A nanobody against ribosomal subunit interface protein, edit by edit

A lone tyrosine, the only one in the target sequence, stood on a helix among the many charged side chains of the binding site. The target was ribosomal subunit interface protein, or possibly one domain of it, and the binder was a 119-residue nanobody. All structures and outcomes here were model predictions, and experiments might show otherwise.

Target sequence: MVFMNIEIRTDKNIHNSERLITYVRAELTQEFQRHSERITHFSVHFSDENGDKGGDKDIHCMIEARPSGLKPVAVHHKAGNIDASIHGAIEKLKRSLEHTFEKKEHPRGGQPEFIDDEV

Starting nanobody: QVQLQESGGGLVQAGGSLRLSCAASERTYIFPSMGWYRQAPGKEREFVATILSVGLTDYADSVKGRFTISRDNAKNTVYLQMNSLKPEDTAVYYCAARLRTRGGSTTYWGQGTQVTVSS

Modelled complex:
Amino acid sequence: MVFMNIEIRTDKNIHNSERLITYVRAELTQEFQRHSERITHFSVHFSDENGDKGGDKDIHCMIEARPSGLKPVAVHHKAGNIDASIHGAIEKLKRSLEHTFEKKEHPRGGQPEFIDDEV
Amino acid sequence: QVQLQESGGGLVQAGGSLRLSCAASERTYIFPSMGWYRQAPGKEREFVATILSVGLTDYADSVKGRFTISRDNAKNTVYLQMNSLKPEDTAVYYCAARLRTRGGSTTYWGQGTQVTVSS
Repeated sequence: MVFMNIEIRTDKNIHNSERLITYVRAELTQEFQRHSERITHFSVHFSDENGDKGGDKDIHCMIEARPSGLKPVAVHHKAGNIDASIHGAIEKLKRSLEHTFEKKEHPRGGQPEFIDDEV
Repeated sequence: QVQLQESGGGLVQAGGSLRLSCAASERTYIFPSMGWYRQAPGKEREFVATILSVGLTDYADSVKGRFTISRDNAKNTVYLQMNSLKPEDTAVYYCAARLRTRGGSTTYWGQGTQVTVSS
């Protein structure tokens, strides 16, 4: 059974290699495997927004996570190289998911039992 | 807690070569990412090269073909071989290493080593 399905795409300006895929899968798995019962899909996209200028790279990393029963969460981060772009995006995603899962894990934490029904 | 010590900088004529080294004080972890950044006077720090624990390398376009990054995981040391140096390569070169901690991923920086390329 695959607990986490991680799809990785790049635009034409970024070489999509087996080593890049292996690295990204490892980083996401290590950061998010404690959530593996709740998140079974990640989509990662890298693009080089400054590919035709030369000199400086402007790497954009987007990560979308699809938690079970909740809306997808997507984050973006730009950096001068691929590693920094994925690292920054992972940190943003981590914060967003922790907030989301705190609400789910404690729906009655500090809240009244009878929110309607309102439900 | 992690200290990075750079060495190998200096003054060199255009067309020459230098090899930078950076050793991390921590020997019990393999850093997922190590790399080099540089900062010329009056400019912002810019990416030069990274090398991942899986061996994947990434270079700024301005140094491709002239610079080669490598690492020795057993020594937690990263190297930058700089060939065909140009006056535009003059900068303080900073070593960077990324390590995941309980609070998230942290980047450690060295103190920098000066590289000066005379015409």

Numbering ran sequentially along each chain, not by an antibody scheme. Each step edited the incumbent, the best nanobody so far, within its binding loops, CDR1 to CDR3.

Step 1 combined Ser33 to His in CDR1 with Gly55 to Asp and Leu56 to Trp in CDR2. Ser33 had hydrogen-bonded to target Asp83 and the Gly55 backbone to target Arg19, while Leu56 lay against target Arg19 and Leu20. Predicted recognition of the target was far poorer. No reliable binding pose emerged; the larger side chains may have crowded the interface, but no single edit could be blamed.

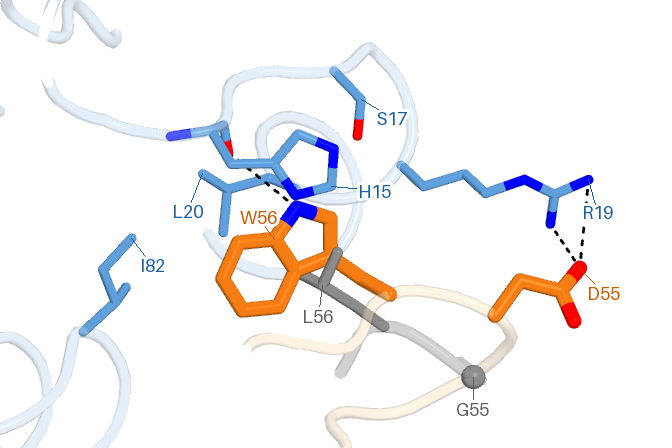
Leu56 to Trp and Gly55 to Asp, with old side chains gray, new ones orange, and target residues including Arg19 and Leu20 blue. The close-ups each come from a single predicted structure, whose polar contacts are dashed; only those that persist from model to model count as bonds in the text.

Step 2 changed Leu52 to Ile in CDR2, where leucine had rested on target Tyr23 and Asp83. The edit weakened predicted binding. Isoleucine kept only the Tyr23 contact, and binder Tyr37 lost its hydrogen bond to target Asn81. Branching nearer the backbone probably suited this spot less well.

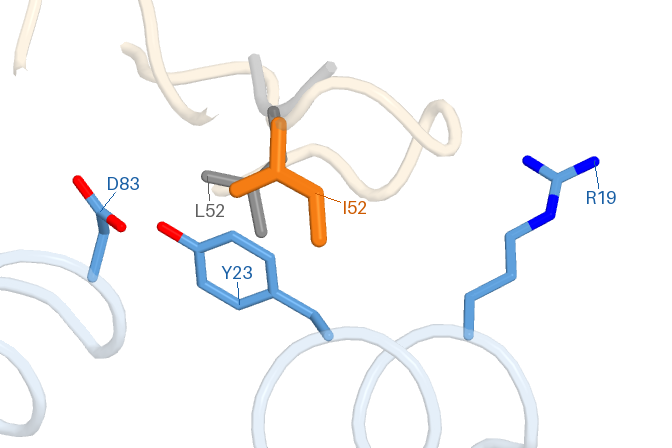
Leu52 to Ile beside target Arg19, Tyr23 and Asp83.

Step 3 changed Asp58 to Ser in CDR2. The aspartate had formed a salt bridge with target Lys57 and a hydrogen bond to the backbone of target Ile82. The binder's modelled hold loosened. Serine merely grazed target Asn81, and a new contact between binder Val54 and target Tyr23 apparently could not replace the lost polar bonds.

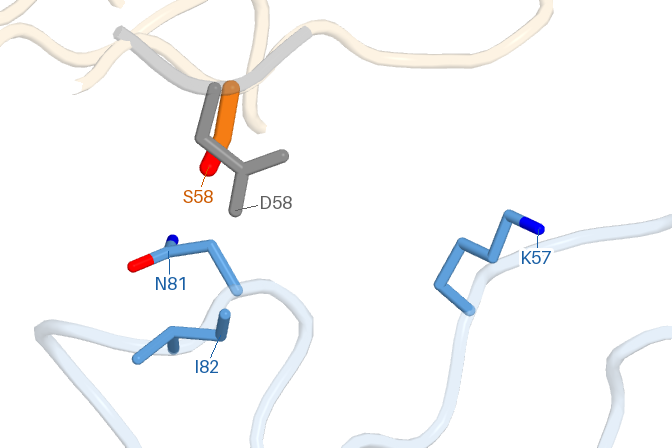
Asp58 to Ser beside target Lys57, Asn81 and Ile82.

Step 4 changed Arg100 to Thr in CDR3. The arginine had formed salt bridges with target Glu27 and Glu31, hydrogen-bonded to the target's Gln30 backbone, and leaned on Gln30 and Glu31. The substitution enhanced predicted affinity and was carried forward. Threonine kept that packing and hydrogen-bonded to Glu27, which binder Pro32 now also touched, although binder Tyr37 and Gly55 lost their hydrogen bonds. A short polar residue may have let the loops settle differently against the helix.

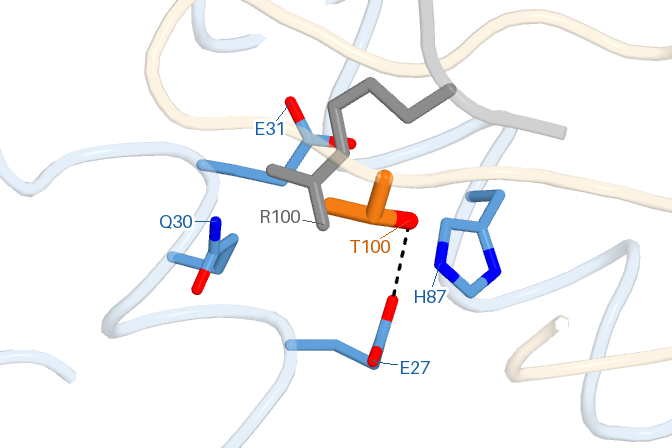
Arg100 to Thr beside target Glu27, Gln30 and Glu31.

Step 5 changed Pro32 to Ile in CDR1, where proline had sat against target Tyr23 and Glu27. The variant was predicted to perform far worse than the incumbent. Isoleucine retained only Glu27, and binder Val54 left target Arg19, though binder Thr100 gained a backbone hydrogen bond with target Gln30. In this setting, proline's rigid ring may have helped position the loop.

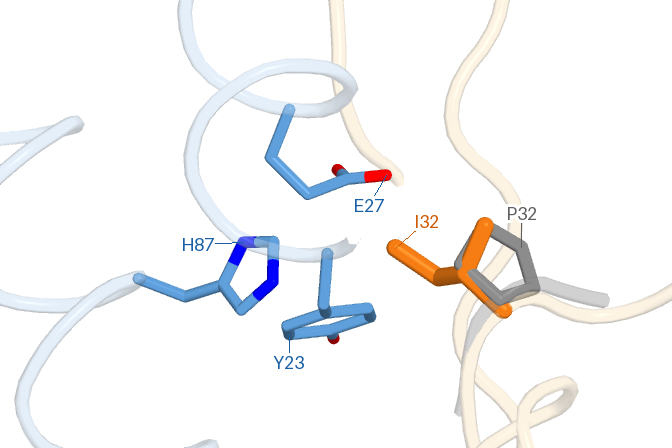
Pro32 to Ile beside target Tyr23, Glu27 and His87.

Step 6 changed Leu52 to Lys, again replacing the side chain that lay over target Tyr23 and Asp83. Recognition was expected to deteriorate sharply. The complex could not be modelled with confidence. Despite the nearby aspartate, burying a charge where leucine had fitted was probably costly.

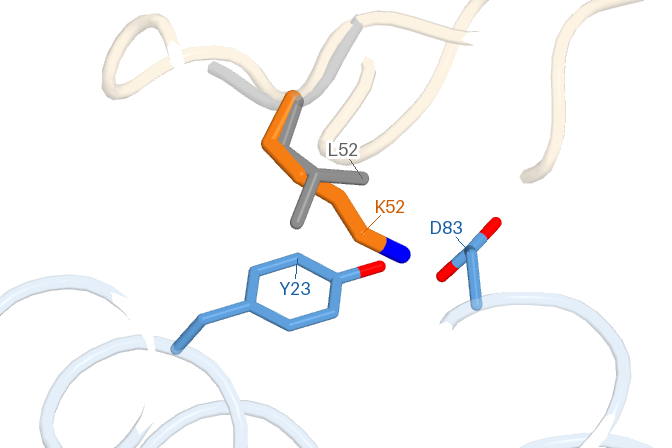
Leu52 to Lys, laid onto the earlier design's pose, beside target Tyr23 and Asp83.

Step 7 combined Ser33 to His, Asp58 to Phe and Thr100 to Gln. On the target, the serine had engaged Asp83, the aspartate Lys57, Asn81 and Ile82, and the threonine Glu27, Gln30 and Glu31. Computed recognition was far poorer. There was no dependable pose to inspect, but disturbing several polar anchors at once was a plausible cause.

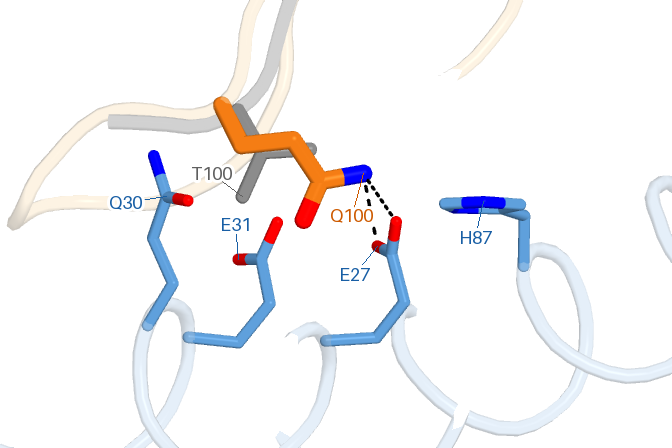
Thr100 to Gln beside target Glu27, Gln30 and Glu31.

Step 8 changed Arg102 to Leu, Gly103 to Asn and Gly104 to Ala in CDR3. The arginine had touched target Gln33, both glycines had brushed target Lys94, and Gly104 also skimmed target Glu31. The edits greatly weakened predicted binding. The binder's placement became uncertain, perhaps because the loop needed backbone angles that glycine adopts most easily, though the edits were not separated.

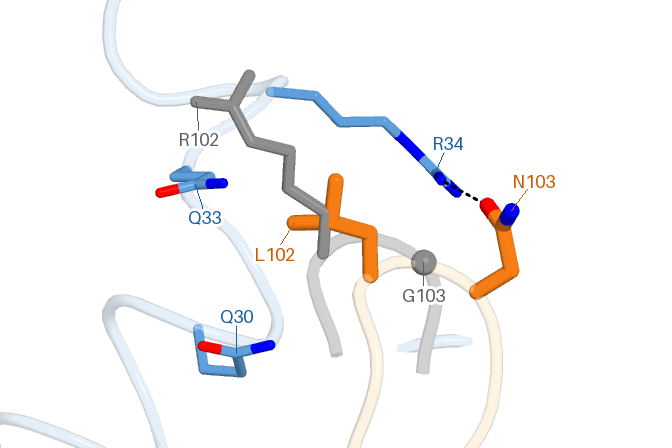
Arg102 to Leu and Gly103 to Asn beside target Gln30, Gln33 and Arg34.

Step 9 combined Pro32 to Ile, Thr100 to Arg and Ser105 to Thr. On the target, the proline had met Tyr23 and Glu27, the threonine Glu27, Gln30 and Glu31, and the CDR3 serine, lightly, Glu31, His87, Glu91 and Lys94. The modelled hold tightened, and all three edits entered the incumbent. Arg100 formed a salt bridge with target Glu27, binder Tyr37 regained target Asn81, and Ile32 and Thr105 made only glancing contacts. No edit could take sole credit, but Ile32 had fared badly alone, so its effect seemed to depend on its companions.

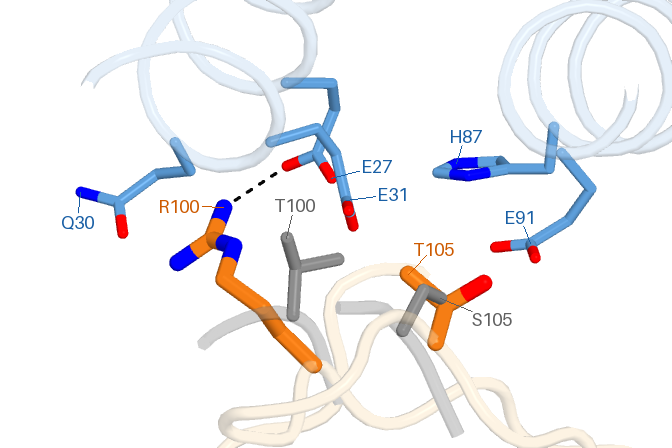
Thr100 to Arg and Ser105 to Thr beside target Glu27, Gln30, Glu31, His87 and Glu91.

Step 10 changed Thr107 to Leu, at a CDR3 position with no lasting target contact. The substitution enhanced computed affinity and was kept. Leucine made no lasting contact either, but binder Arg100 gained a salt bridge with target Glu31, suggesting an indirect effect on loop shape.

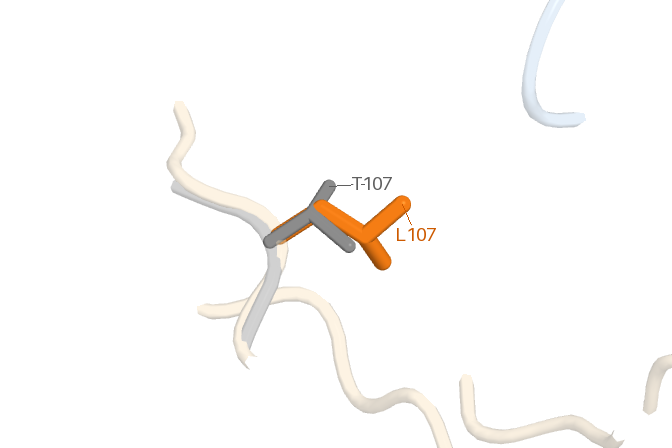
Thr107 to Leu, with no target residue near enough to draw.

Step 11 combined Leu52 to Ile, Val54 to Asp and Gly103 to Trp. Leu52 had covered target Tyr23 and Asp83, Val54 in CDR2 had lain against target Arg19 and Tyr23, and the Gly103 backbone had hydrogen-bonded to target Lys94. In the prediction, the variant performed far worse than the incumbent. Ile52 lost Asp83, Asp54 found no stable partner, Trp103 only brushed Lys94, and binder Gly55 lost its bond to Arg19. These losses probably added up.

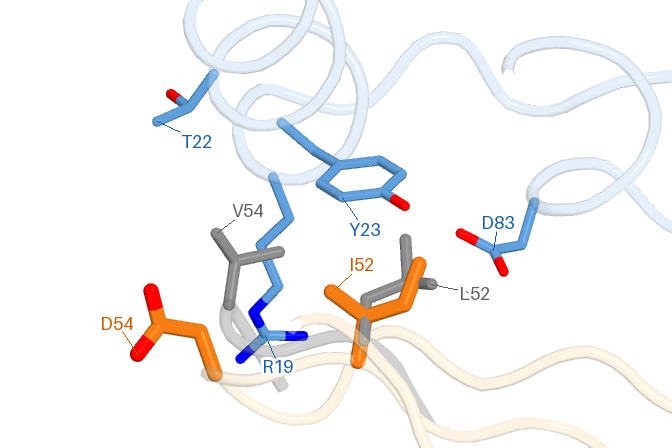
Leu52 to Ile and Val54 to Asp beside target Arg19, Thr22, Tyr23 and Asp83.

Step 12 changed Arg100 to Ile. The arginine had paired with target Glu27 and Glu31 and rested on target Gln30. Recognition was predicted to deteriorate. Isoleucine kept only Gln30, and binder Val54 slipped off target Tyr23, although binder Thr105 gained a hydrogen bond to Glu31. Unlike arginine or threonine, isoleucine offered the glutamates no polar group, which likely mattered.

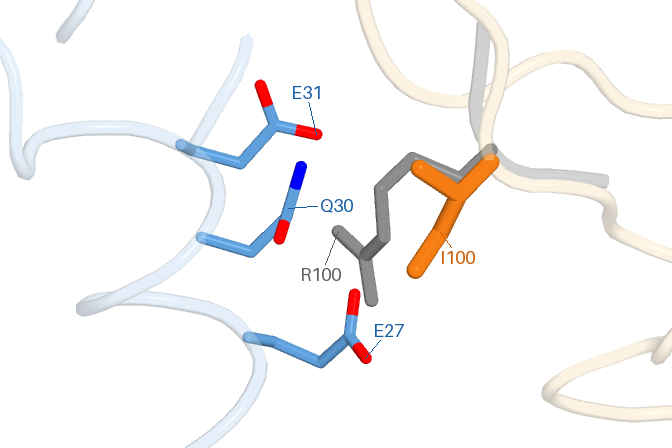
Arg100 to Ile beside target Glu27, Gln30 and Glu31.

Step 13 changed Thr106 to Val in CDR3, where threonine had no persistent contact with the target. Predicted recognition was essentially intact, and the incumbent stayed. The similarly shaped valine also found no partner, so the hydroxyl seemed dispensable.

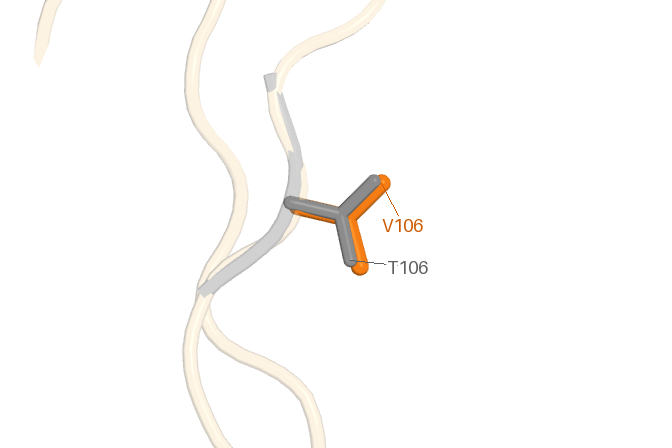
Thr106 to Val, with no target residue near enough to draw.

Step 14 changed Gly103 to Asp, at the residue whose backbone bonded to target Lys94. The edit left modelled binding about unchanged and was not kept. The backbone bond survived, and the added charge formed no salt bridge with the lysine.

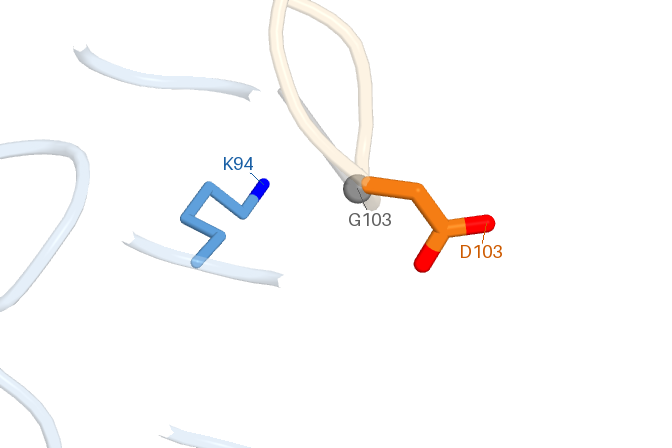
Gly103 to Asp beside target Lys94.

Step 15 changed Asp58 to Glu, lengthening the side chain that engaged target Lys57 and the backbone of target Ile82. The predicted hold was much the same, so Asp58 remained. Glutamate lost the salt bridge but kept the hydrogen bond and nestled against target Asn81 and Ile82. Compared with serine's result, this suggested that the hydrogen bond mattered more, or that the new packing compensated.

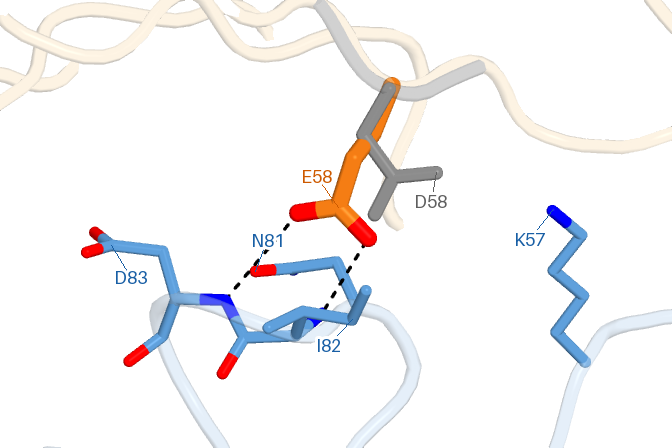
Asp58 to Glu beside target Lys57, Asn81, Ile82 and Asp83.

Step 16 changed Gly103 to Ser, again at the backbone link to target Lys94. The substitution was roughly neutral for predicted affinity and was not adopted. The link persisted, presumably because it needed no particular side chain.

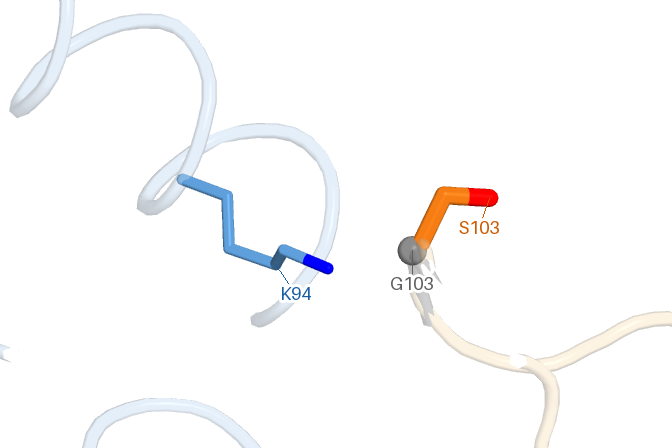
Gly103 to Ser beside target Lys94.

Step 17 changed Arg100 to Lys, where arginine had bridged target Glu27 and Glu31 and touched target Gln30. The variant was computed to perform worse than the incumbent. Lysine made the same contacts, so these did not explain the decline.

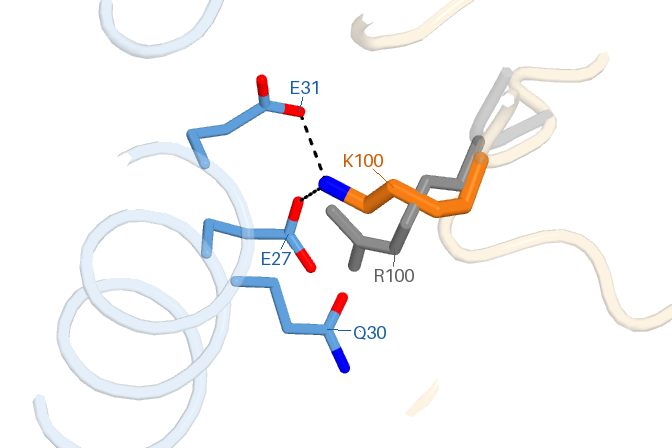
Arg100 to Lys beside target Glu27, Gln30 and Glu31.

The best design was the incumbent from step 10, carrying Pro32 to Ile, Ser105 to Thr and Thr107 to Leu, with Arg100 restored. It was predicted to be far better than the start, with moderate confidence in its interface.

Final nanobody: QVQLQESGGGLVQAGGSLRLSCAASERTYIFISMGWYRQAPGKEREFVATILSVGLTDYADSVKGRFTISRDNAKNTVYLQMNSLKPEDTAVYYCAARLRTRGGTTLYWGQGTQVTVSS

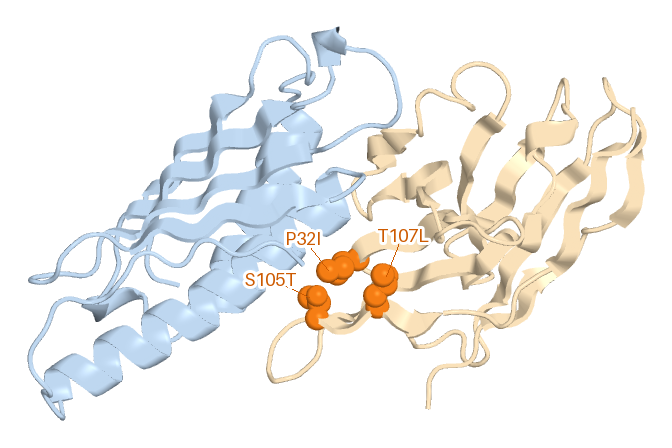
The final complex, with the target pale blue, the binder pale orange, and side chains differing from the start as orange spheres.

Overall, the predictions favored leucine at binder position 52 over target Tyr23 and Asp83, and an acidic residue at 58 reaching the backbone of target Ile82. At 100 they favored a polar partner for target Glu27: threonine did better in the starting design, whereas arginine beat lysine and isoleucine in the final one. Leu107 apparently helped indirectly, and Ile32 was favored only alongside Arg100 and Thr105. Binder Ser33 and Arg98 held target Asp83, while Val54, Gly55 and Leu56 covered target Arg19 and Leu20, though none was edited alone. Position 103 tolerated serine or aspartate, and 106 tolerated valine. The predictions argued against isoleucine or lysine at 52, serine at 58, and putting bulky residues at several contact positions at once.